Antibody Designs Against a Putative Signal Transduction Protein

The target is a putative signal transduction protein from Planctomycetota, possibly just one domain of it: MRKSVGELVKGRKTVIAKPGDSVLALCKRLRAANVGAAPVVKDGVLVGIFTERDLLKRVVAAGKNAKTLAVSKVMTKNPVTAIPRLTVLEGLGVMREHQCRHLPLVEDGKLLGIVSQRDIIHAILAMKEEEIEDLKQTLDLLPIEPGVG

The starting antibody Fv, with each chain numbered sequentially: VH: EVQLQESGPSLVKPSQTLSLTCSVTGDTLRLVLISWIRKFPGNKLEYMGYIYTEKLKGYHPSLKSRISITRDTSKNQYYLQLNSVTTEDTATYYCAREYGSYWGQGTSVTVSS VL: DIVLTQSPATLSVTPGDSVSLSCRASQSVSSYLHWYQQKSHESPRLLIKYASTLESGIPSRFSGSGSGTDFTLSINSVETEDFGMYFCQQLYESIATFGGGTKLEIK

This is the structural model for those sequences.
């Protein structure tokens, strides 16, 4: 069975930030949506990503005031992105190689959404659970249980 | 506008290594999947392989022992090496963005003594 | 390896005819199948992505259908510019193999 990172974001609303948004206001939106990152878009173009790691390292640990600070001042610029066709395993590999936990998905210049490491791990676990169930059904069809449907 | 262009020799002798370059312009993404595809005389297409990252790349099983695909992100260039060529490697070689959303013009390569 | 079998190998038609080209996969590729046109001395051109989505700039007389193992490219009212080679490509696996092609030629 194969699952792409694009399938994980299909039909999902994405918290999108503008460069001028305050860090605190964005954090409240992230909390409400239970997500750890937002792509930052200016005039329809992806310009950055703001993550929980950025909040920790560039705002809180740096002693900055999240209430008045613009996201553009502390976001990760030119983020690593992925194409939606990558498999979940390939997406996890990109995250490992680039030491990130979130990937914006872009196809033909259009932002489609954002996938997290948590999203990918959940999808992999669901795939493994399905494989286990398929093996159980195969074992149930062995001669020791004839006629089990 | 994204553009791809293949370059390299048009004639290579048998047993030598074919080396081609794909130059990509107009793309602002840090990671772009680049595929190498060739078209044989007789109009058959073969997907040779791809590169997305240094660790995320793959090759057609029939070519795996003699193909290498690499990249230089600072130049936005992608490279194909095909070792130990024979006359059966005579083809038009293409690079394509992703699996075929943008194609280069193609470069004709003849393998002949 | 996923093998894509295209049929017929050659299809001879008169402009104005409507045609269907077949691509059959040796195992399910879900909807991960693209269709390309290649005219003489040109690079391939993407027509249909993900089995049924028409690529921007491609005439509406082209359409795609199918999922799993059986896929069809349809051309309503073939025009003279449509003659050439047609290929399917699966993207279910990372090695995105092509079918053998169908030649669409004038009768």
């Amino acid at each position: 069975m194969r699952k792409s990172v694009g399938e994980l974001v299909k039909g999902r609303k994405t918290v999108i930030a503008k460069p001028g948004d305050s860090v605190l206001a964005l954090c409240k939106r992230l909390r409400a949506a239970n997500v750890g990152a937002a792509p930052v878009v200016k005039d329809g173009v992806l310009v950055g990503i703001f993550t929980e790691r950025d909040l920790l390292k560039r705002v809180v640990a740096a002693g900055k005031n999240a209430k008045t600070l613009a996201v553009s001042k502390v976001m990760t610029k030119n983020p690593v992105t992925a194409i939606p066709r990558l498999t979940v395993l390939e997406g996890l590999g990109v995250m490992r190689e680039h030491q990130c936990r979130h990937l914006p998905l872009v196809e033909d210049g259009k932002l489609l959404g954002i996938v997290s490491q948590r999203d990918i791990i959940h999808a992999i676990l669901a795939m493994k659970e399905e494989e286990i169930e398929d093996l159980k059904q195969t074992l149930d069809l062995l001669p020791i249980e004839p006629g089990v449907g | 506008e994204v553009q791809l262009q293949e370059s390299g020799p048009s004639l290579v002798k048998p047993s030598q290594t074919l080396s081609l370059t794909c130059s990509v312009t107009g793309d602002t993404l840090r990671l772009v999947l680049i595929s190498w595809i060739r078209k044989f005389p007789g109009n058959k297409l073969e997907y040779m392989g791809y590169i997305y990252t240094e660790k995320l790349k793959g090759y057609h099983p029939s070519l795996k022992s003699r193909i290498s695909i690499t990249r230089d992100t600072s130049k936005n260039q992608y490279y194909l090496q095909l070792n130990s060529v024979t006359t059966e490697d005579t083809a038009t070689y293409y690079c394509a963005r992703e699996y075929g959303s943008y194609w280069g013009q193609g470069t004709s390569v003849t393998v002949s003594s | 390896d996923i093998v894509l079998t295209q049929s017929p190998a050659t299809l001879s038609v008169t402009p104005g005819d409507s045609v269907s080209l077949s691509c059959r996969a040796s195992q399910s590729v879900s909807s991960y199948l693209h269709w390309y046109q290649q005219k003489s001395h040109e690079s391939p051109r993407l027509l249909i992505k993900y089995a049924s989505t028409l690529e921007s700039g491609i005439p509406s007389r082209f359409s795609g259908s199918g999922s799993g193992t059986d896929f069809t490219l349809s051309i309503n009212s073939v025009e003279t510019e449509d003659f050439g080679m047609y290929f399917c490509q699966q993207l279910y696996e990372s090695i995105a193999t092509f079918g053998g092609g169908t030649k669409l030629e004038i009768k």

Every structure here is computed, and every statement about binding comes from a prediction rather than a measurement.

Problem. The starting antibody is the reference; H: and L: mark its heavy and light chains, and unprefixed residues are the target's. What follows from swapping L to I at position H:31 and Y to D at L:32?

Solution. Predicted binding is essentially unchanged, and the reference stays. In CDR-H1, H:I31 keeps the leucine's contact with V80 but loses H98. In CDR-L1, L:D32 gives up the tyrosine's hydrogen bonds to R2, S4 and E7 and only grazes R85. A new backbone hydrogen bond from H:E54 to E97 may offset these losses.

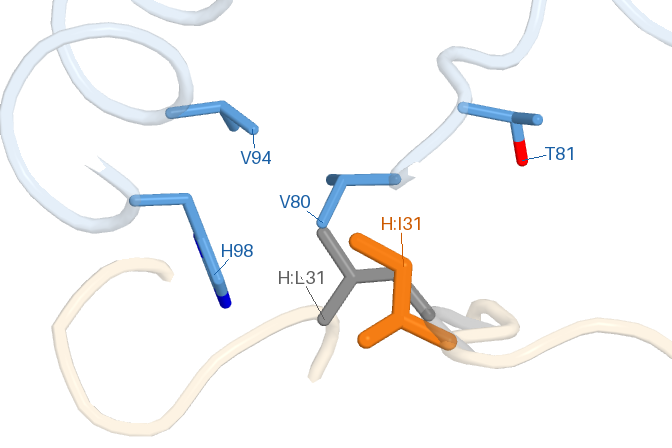
L to I at H:31 near V80 and H98, with the old side chain gray, the new one orange and target residues blue. Here and below, any dashes link polar atoms that lie close in one sampled model; the text follows the consensus of the predictions, so the two can differ.

Problem. What happens with L to G at H:29, in CDR-H1?

Solution. This design is a much poorer predicted binder, with no reliable placement on the target. H:L29 rests against V106. Glycine removes that hydrophobic contact and probably loosens the loop.

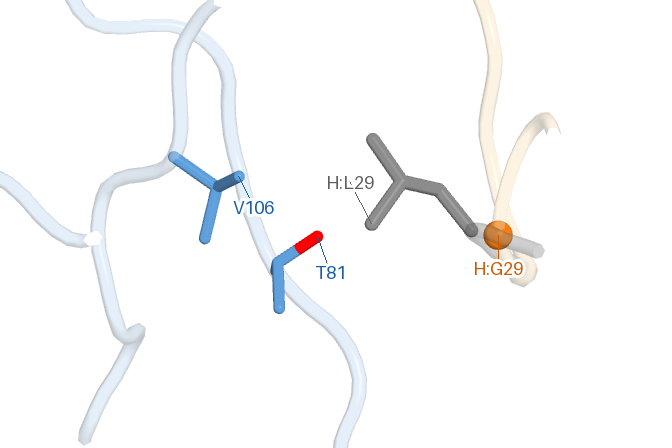
L to G at H:29, beside T81 and V106.

Problem. How does Y to D at L:32 fare alone?

Solution. Predicted binding is reduced. The bonds to R2, S4 and E7 disappear again, and H:R30 slips off N78. Aspartate seems too short to replace the ring. By comparison, H:I31 apparently compensates in the first design, though its own contacts do not show how.

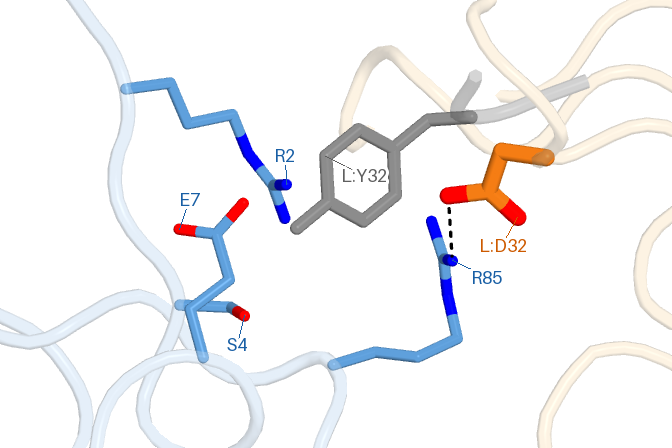
Y to D at L:32, with R2, S4, E7 and R85.

Problem. Suppose Y to D at L:32 comes with K to Y at L:49 and L to Y at L:91?

Solution. The design falls far behind in the prediction, and its pose is uncertain. Framework residue L:K49 can no longer form its salt bridge with D108, and a bulkier ring replaces L:L91, which lies against R85. Either could add to the aspartate's cost.

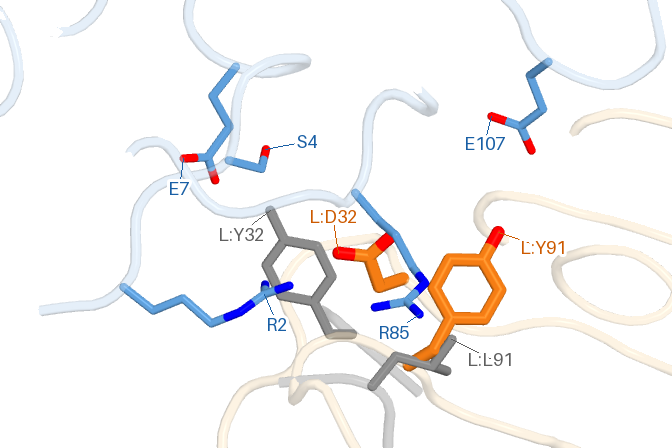
Y to D at L:32 and L to Y at L:91, near R2, R85 and E107.

Problem. What about R to I at H:30, Y to K at H:50 and Y to D at L:92?

Solution. Together they are predicted to be very harmful. H:I30 touches N78 without the arginine's hydrogen bond to its backbone, and H:K50, like the tyrosine, hardly reaches E90. L:D92 trades hydrogen bonds with R2 for a backbone bond and salt bridge to R85, while L:S94 loses E90. A new charge pair does not guarantee a better design.

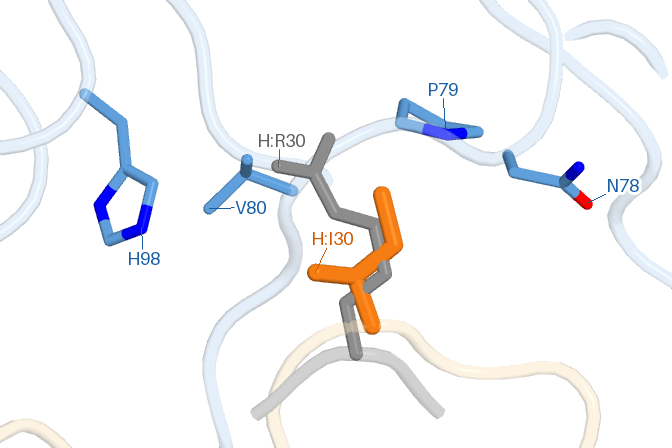
R to I at H:30, near N78 and P79.

Problem. What does Y to L at H:50, in CDR-H2, do by itself?

Solution. Predicted binding drops sharply, and no dependable pose emerges. H:Y50 only brushes E90, so target contacts do not explain this. The ring may support the antibody's own loops.

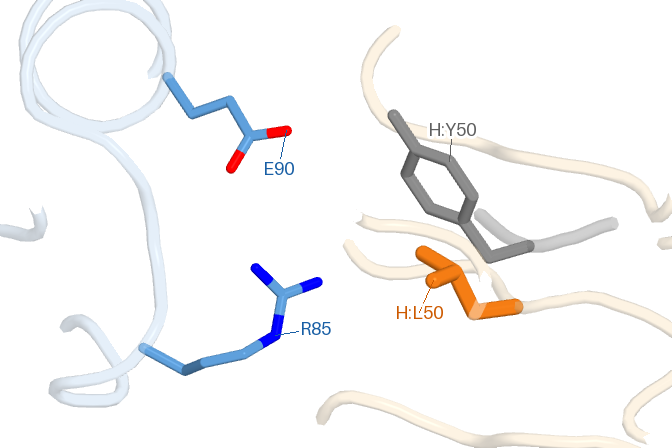
Y to L at H:50, near R85 and E90.

Problem. How do R to L at H:30 and L to N at H:56 turn out?

Solution. They give a far poorer predicted binder that cannot be placed with confidence. Leucine lacks the polar group with which H:R30 bonds to N78, and asparagine offers less nonpolar surface than H:L56 lays against E90. The two effects cannot be separated.

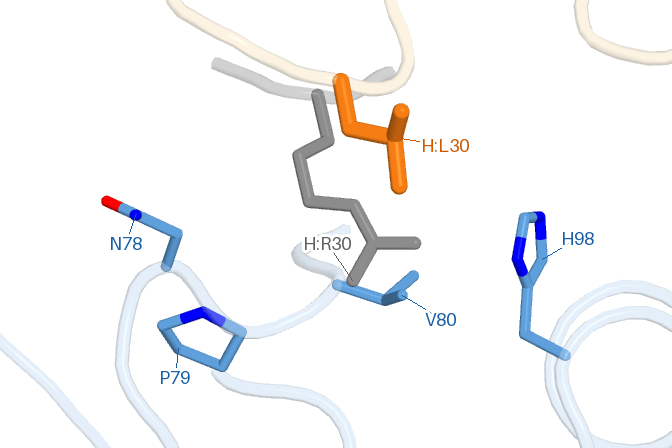
R to L at H:30, beside N78 and P79.

Problem. What comes of Y to R at H:99 and S to T at H:101, both in CDR-H3, with Y to N at L:50?

Solution. The design comes out well behind in the prediction, without a trustworthy pose. H:Y99 leans on R85 and hydrogen bonds to it, whereas arginine could repel it. The swaps also remove the tyrosine that bonds to E107 and enlarge H:S101, which skims D108. No single culprit is established.

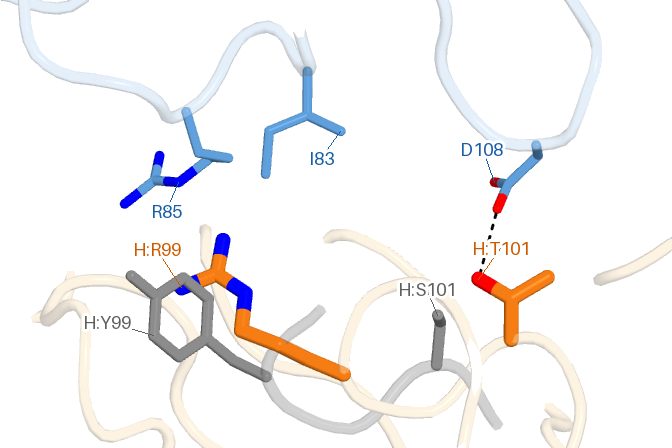
Y to R at H:99 and S to T at H:101, with I83, R85 and D108.

Problem. What is the effect of E to Y at H:54 and S to R at L:94?

Solution. Predicted binding is reduced. H:Y54 makes fuller contact with E97, and L:R94 turns the serine's hydrogen bond with E90 into a salt bridge while bonding to the R85 backbone. But H:K55 leaves E97, L:Y32 loses S4, and L:Y92 loses its backbone bond to R2. The larger side chains may displace their neighbors.

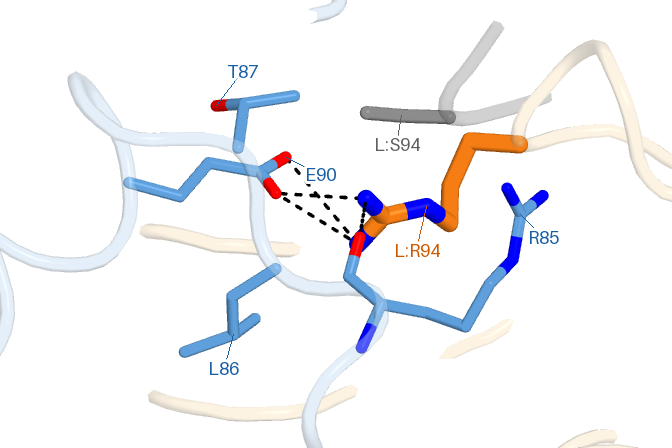
S to R at L:94, near R85 and E90.

Problem. What about L to F at H:31 with Y to W at L:32?

Solution. Predicted binding is improved, and this design becomes the reference. H:F31 retains V80 and H98. L:W32 gives up the tyrosine's hydrogen bonds and lies against S4 and R85, where a broad ring plausibly suits arginine's flat, charged end. H:K55 gains a backbone bond to E97, and H:E98 bonds to the D108 backbone. Neither swap is tested alone.

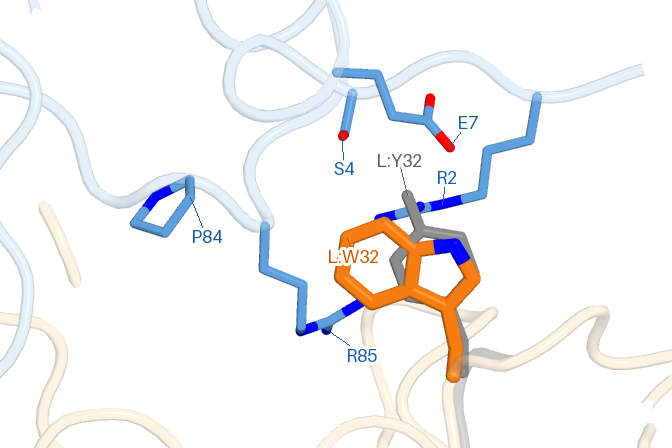
Y to W at L:32, with R2, S4, E7, P84 and R85.

Problem. On this reference, what does Y to H at H:52, in CDR-H2, do?

Solution. It is predicted to be helpful and is carried forward. Histidine keeps the hydrogen bond to the T81 backbone but sheds the tyrosine's contacts with A82, I83, L86 and V94. Elsewhere, H:L29 meets V106 and H:E54 bonds to E97, although H:R30 and L:S94 lose hydrogen bonds. The smaller ring may let nearby loops settle better.

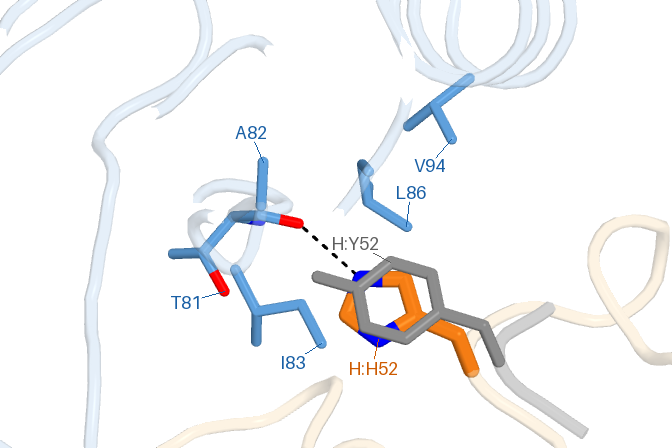
Y to H at H:52, among T81, A82, I83, L86 and V94.

Problem. Next door, how does T to H at H:53 fare?

Solution. Predicted binding is greatly reduced. H:T53 touches V94 and hydrogen bonds to E97. Histidine keeps V94 but bonds to H98 and the T81 backbone instead, and H:K55 also loses its bond to E97. A small side chain seems to fit best against this target helix.

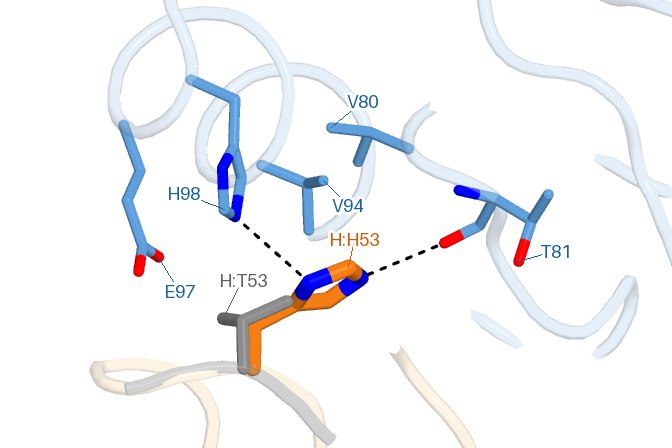
T to H at H:53, with T81, V94, E97 and H98.

Problem. What follows from L to I at H:29, F to V at H:31 and T to Q at H:53?

Solution. This is a much poorer predicted binder. H:I29 leaves V106 and merely grazes V45, while H:V31 loses V80 and H98. H:Q53 turns from V94 and E97 toward T81, and the backbone bonds of H:E54 and H:K55 to E97 vanish. The shift away from E97 echoes the previous design, though all three swaps may contribute.

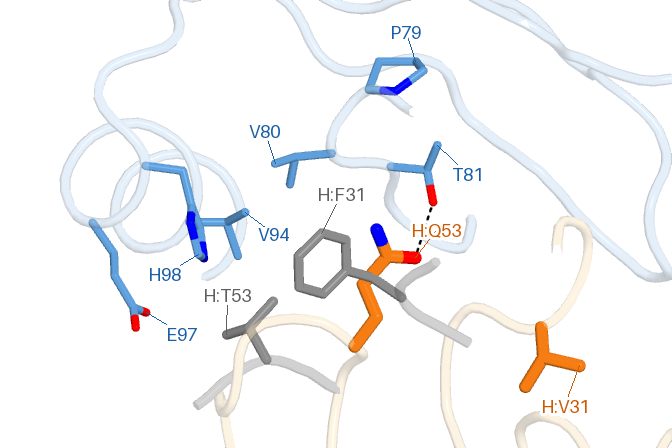
T to Q at H:53 and F to V at H:31, near V80, T81, E97 and H98.

Problem. What happens with K to E at H:55 and Y to M at L:50?

Solution. The pair is predicted to be strongly harmful. H:E55 gains a salt bridge with R96 and still contacts E97, but now brings a like charge close to it. In CDR-L2, L:M50 loses the tyrosine's hold on E107, and L:W32 leaves P84. Repulsion and lost anchoring are both plausible causes.

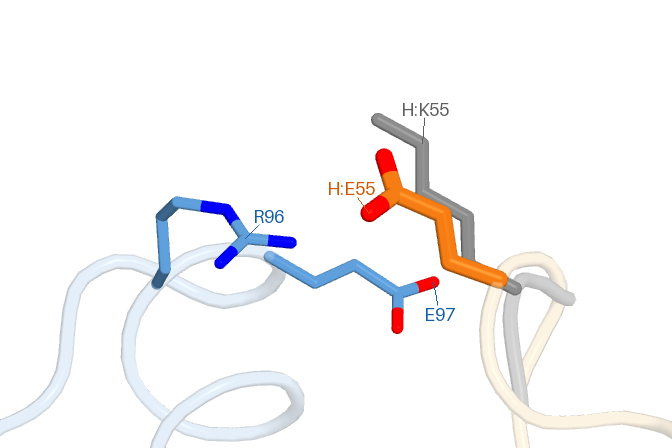
K to E at H:55, beside R96 and E97.

Problem. What about T to S at H:28, F to L at H:31 and E to R at L:55?

Solution. The design comes out ahead in the prediction and becomes the reference. H:S28 exchanges contact with V45 for a hydrogen bond to the L46 backbone. The restored H:L31 keeps V80 and H98, adds N78 and P79, and pairs its backbone with that of T81. L:R55 replaces a like charge near D108 with a salt bridge. That reversal makes chemical sense, but the credit belongs to the set.

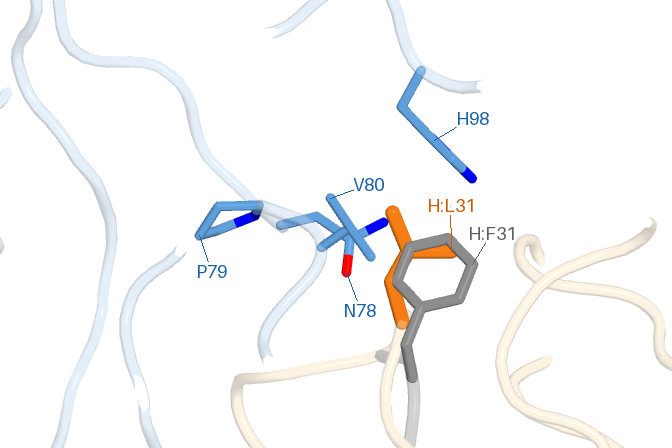
F to L at H:31, with N78, P79, V80 and H98.

Problem. How do R to P at H:30, V to N at H:32 and E to D at L:93 compare?

Solution. They are predicted to be harmless but bring no clear gain, so the reference stays. H:P30 exchanges N78 for L46. H:N32 hydrogen bonds to T81, which valine scarcely reaches, and to the V106 backbone, while L:D93 remains marginal beside R85. H:L29 loses V106 and H:L31 loses H98, so gains and losses may cancel.

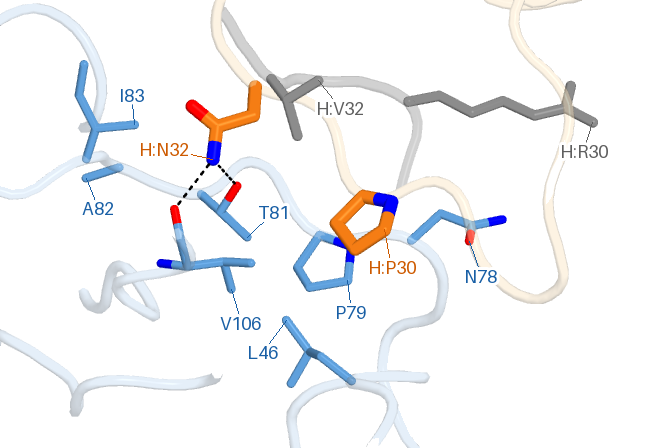
R to P at H:30 and V to N at H:32, with the old binder laid onto the new pose near L46, N78, T81 and V106.

The best design is a far better predicted binder than the start, with a confidently modelled interface. It carries T to S at H:28, Y to H at H:52, Y to W at L:32 and E to R at L:55: VH: EVQLQESGPSLVKPSQTLSLTCSVTGDSLRLVLISWIRKFPGNKLEYMGYIHTEKLKGYHPSLKSRISITRDTSKNQYYLQLNSVTTEDTATYYCAREYGSYWGQGTSVTVSS VL: DIVLTQSPATLSVTPGDSVSLSCRASQSVSSWLHWYQQKSHESPRLLIKYASTLRSGIPSRFSGSGSGTDFTLSINSVETEDFGMYFCQQLYESIATFGGGTKLEIK

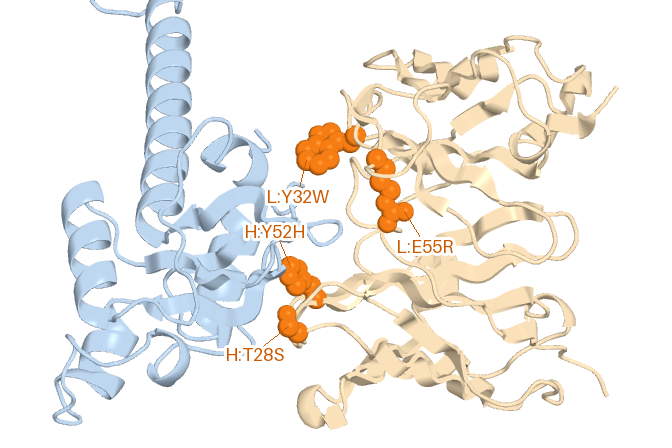
The final complex, target pale blue and binder pale orange, with side chains that differ from the start as orange spheres.

The predictions favor a CDR-H1 with leucine at H:29 against V106 and a sizeable hydrophobic residue at H:31 against V80 and H98. In CDR-H2, they favor histidine at H:52 bonding to T81, a compact threonine at H:53 beside V94 and E97, and backbone bonds from H:54 and H:55 to E97. Around R85, the preferred design uses broad or nonpolar side chains: L:W32, H:Y99 and L:L91. At the acidic loop edge, it supplies L:Y50 for E107 and positive charges, L:K49 and L:R55, for D108.

The predictions argue against glycine at H:29, aspartate alone at L:32, larger residues at H:53 and loss of the H:Y50 ring. Less certainly, they disfavor acids beside E97 or D108, and new salt bridges bought at the expense of neighboring contacts.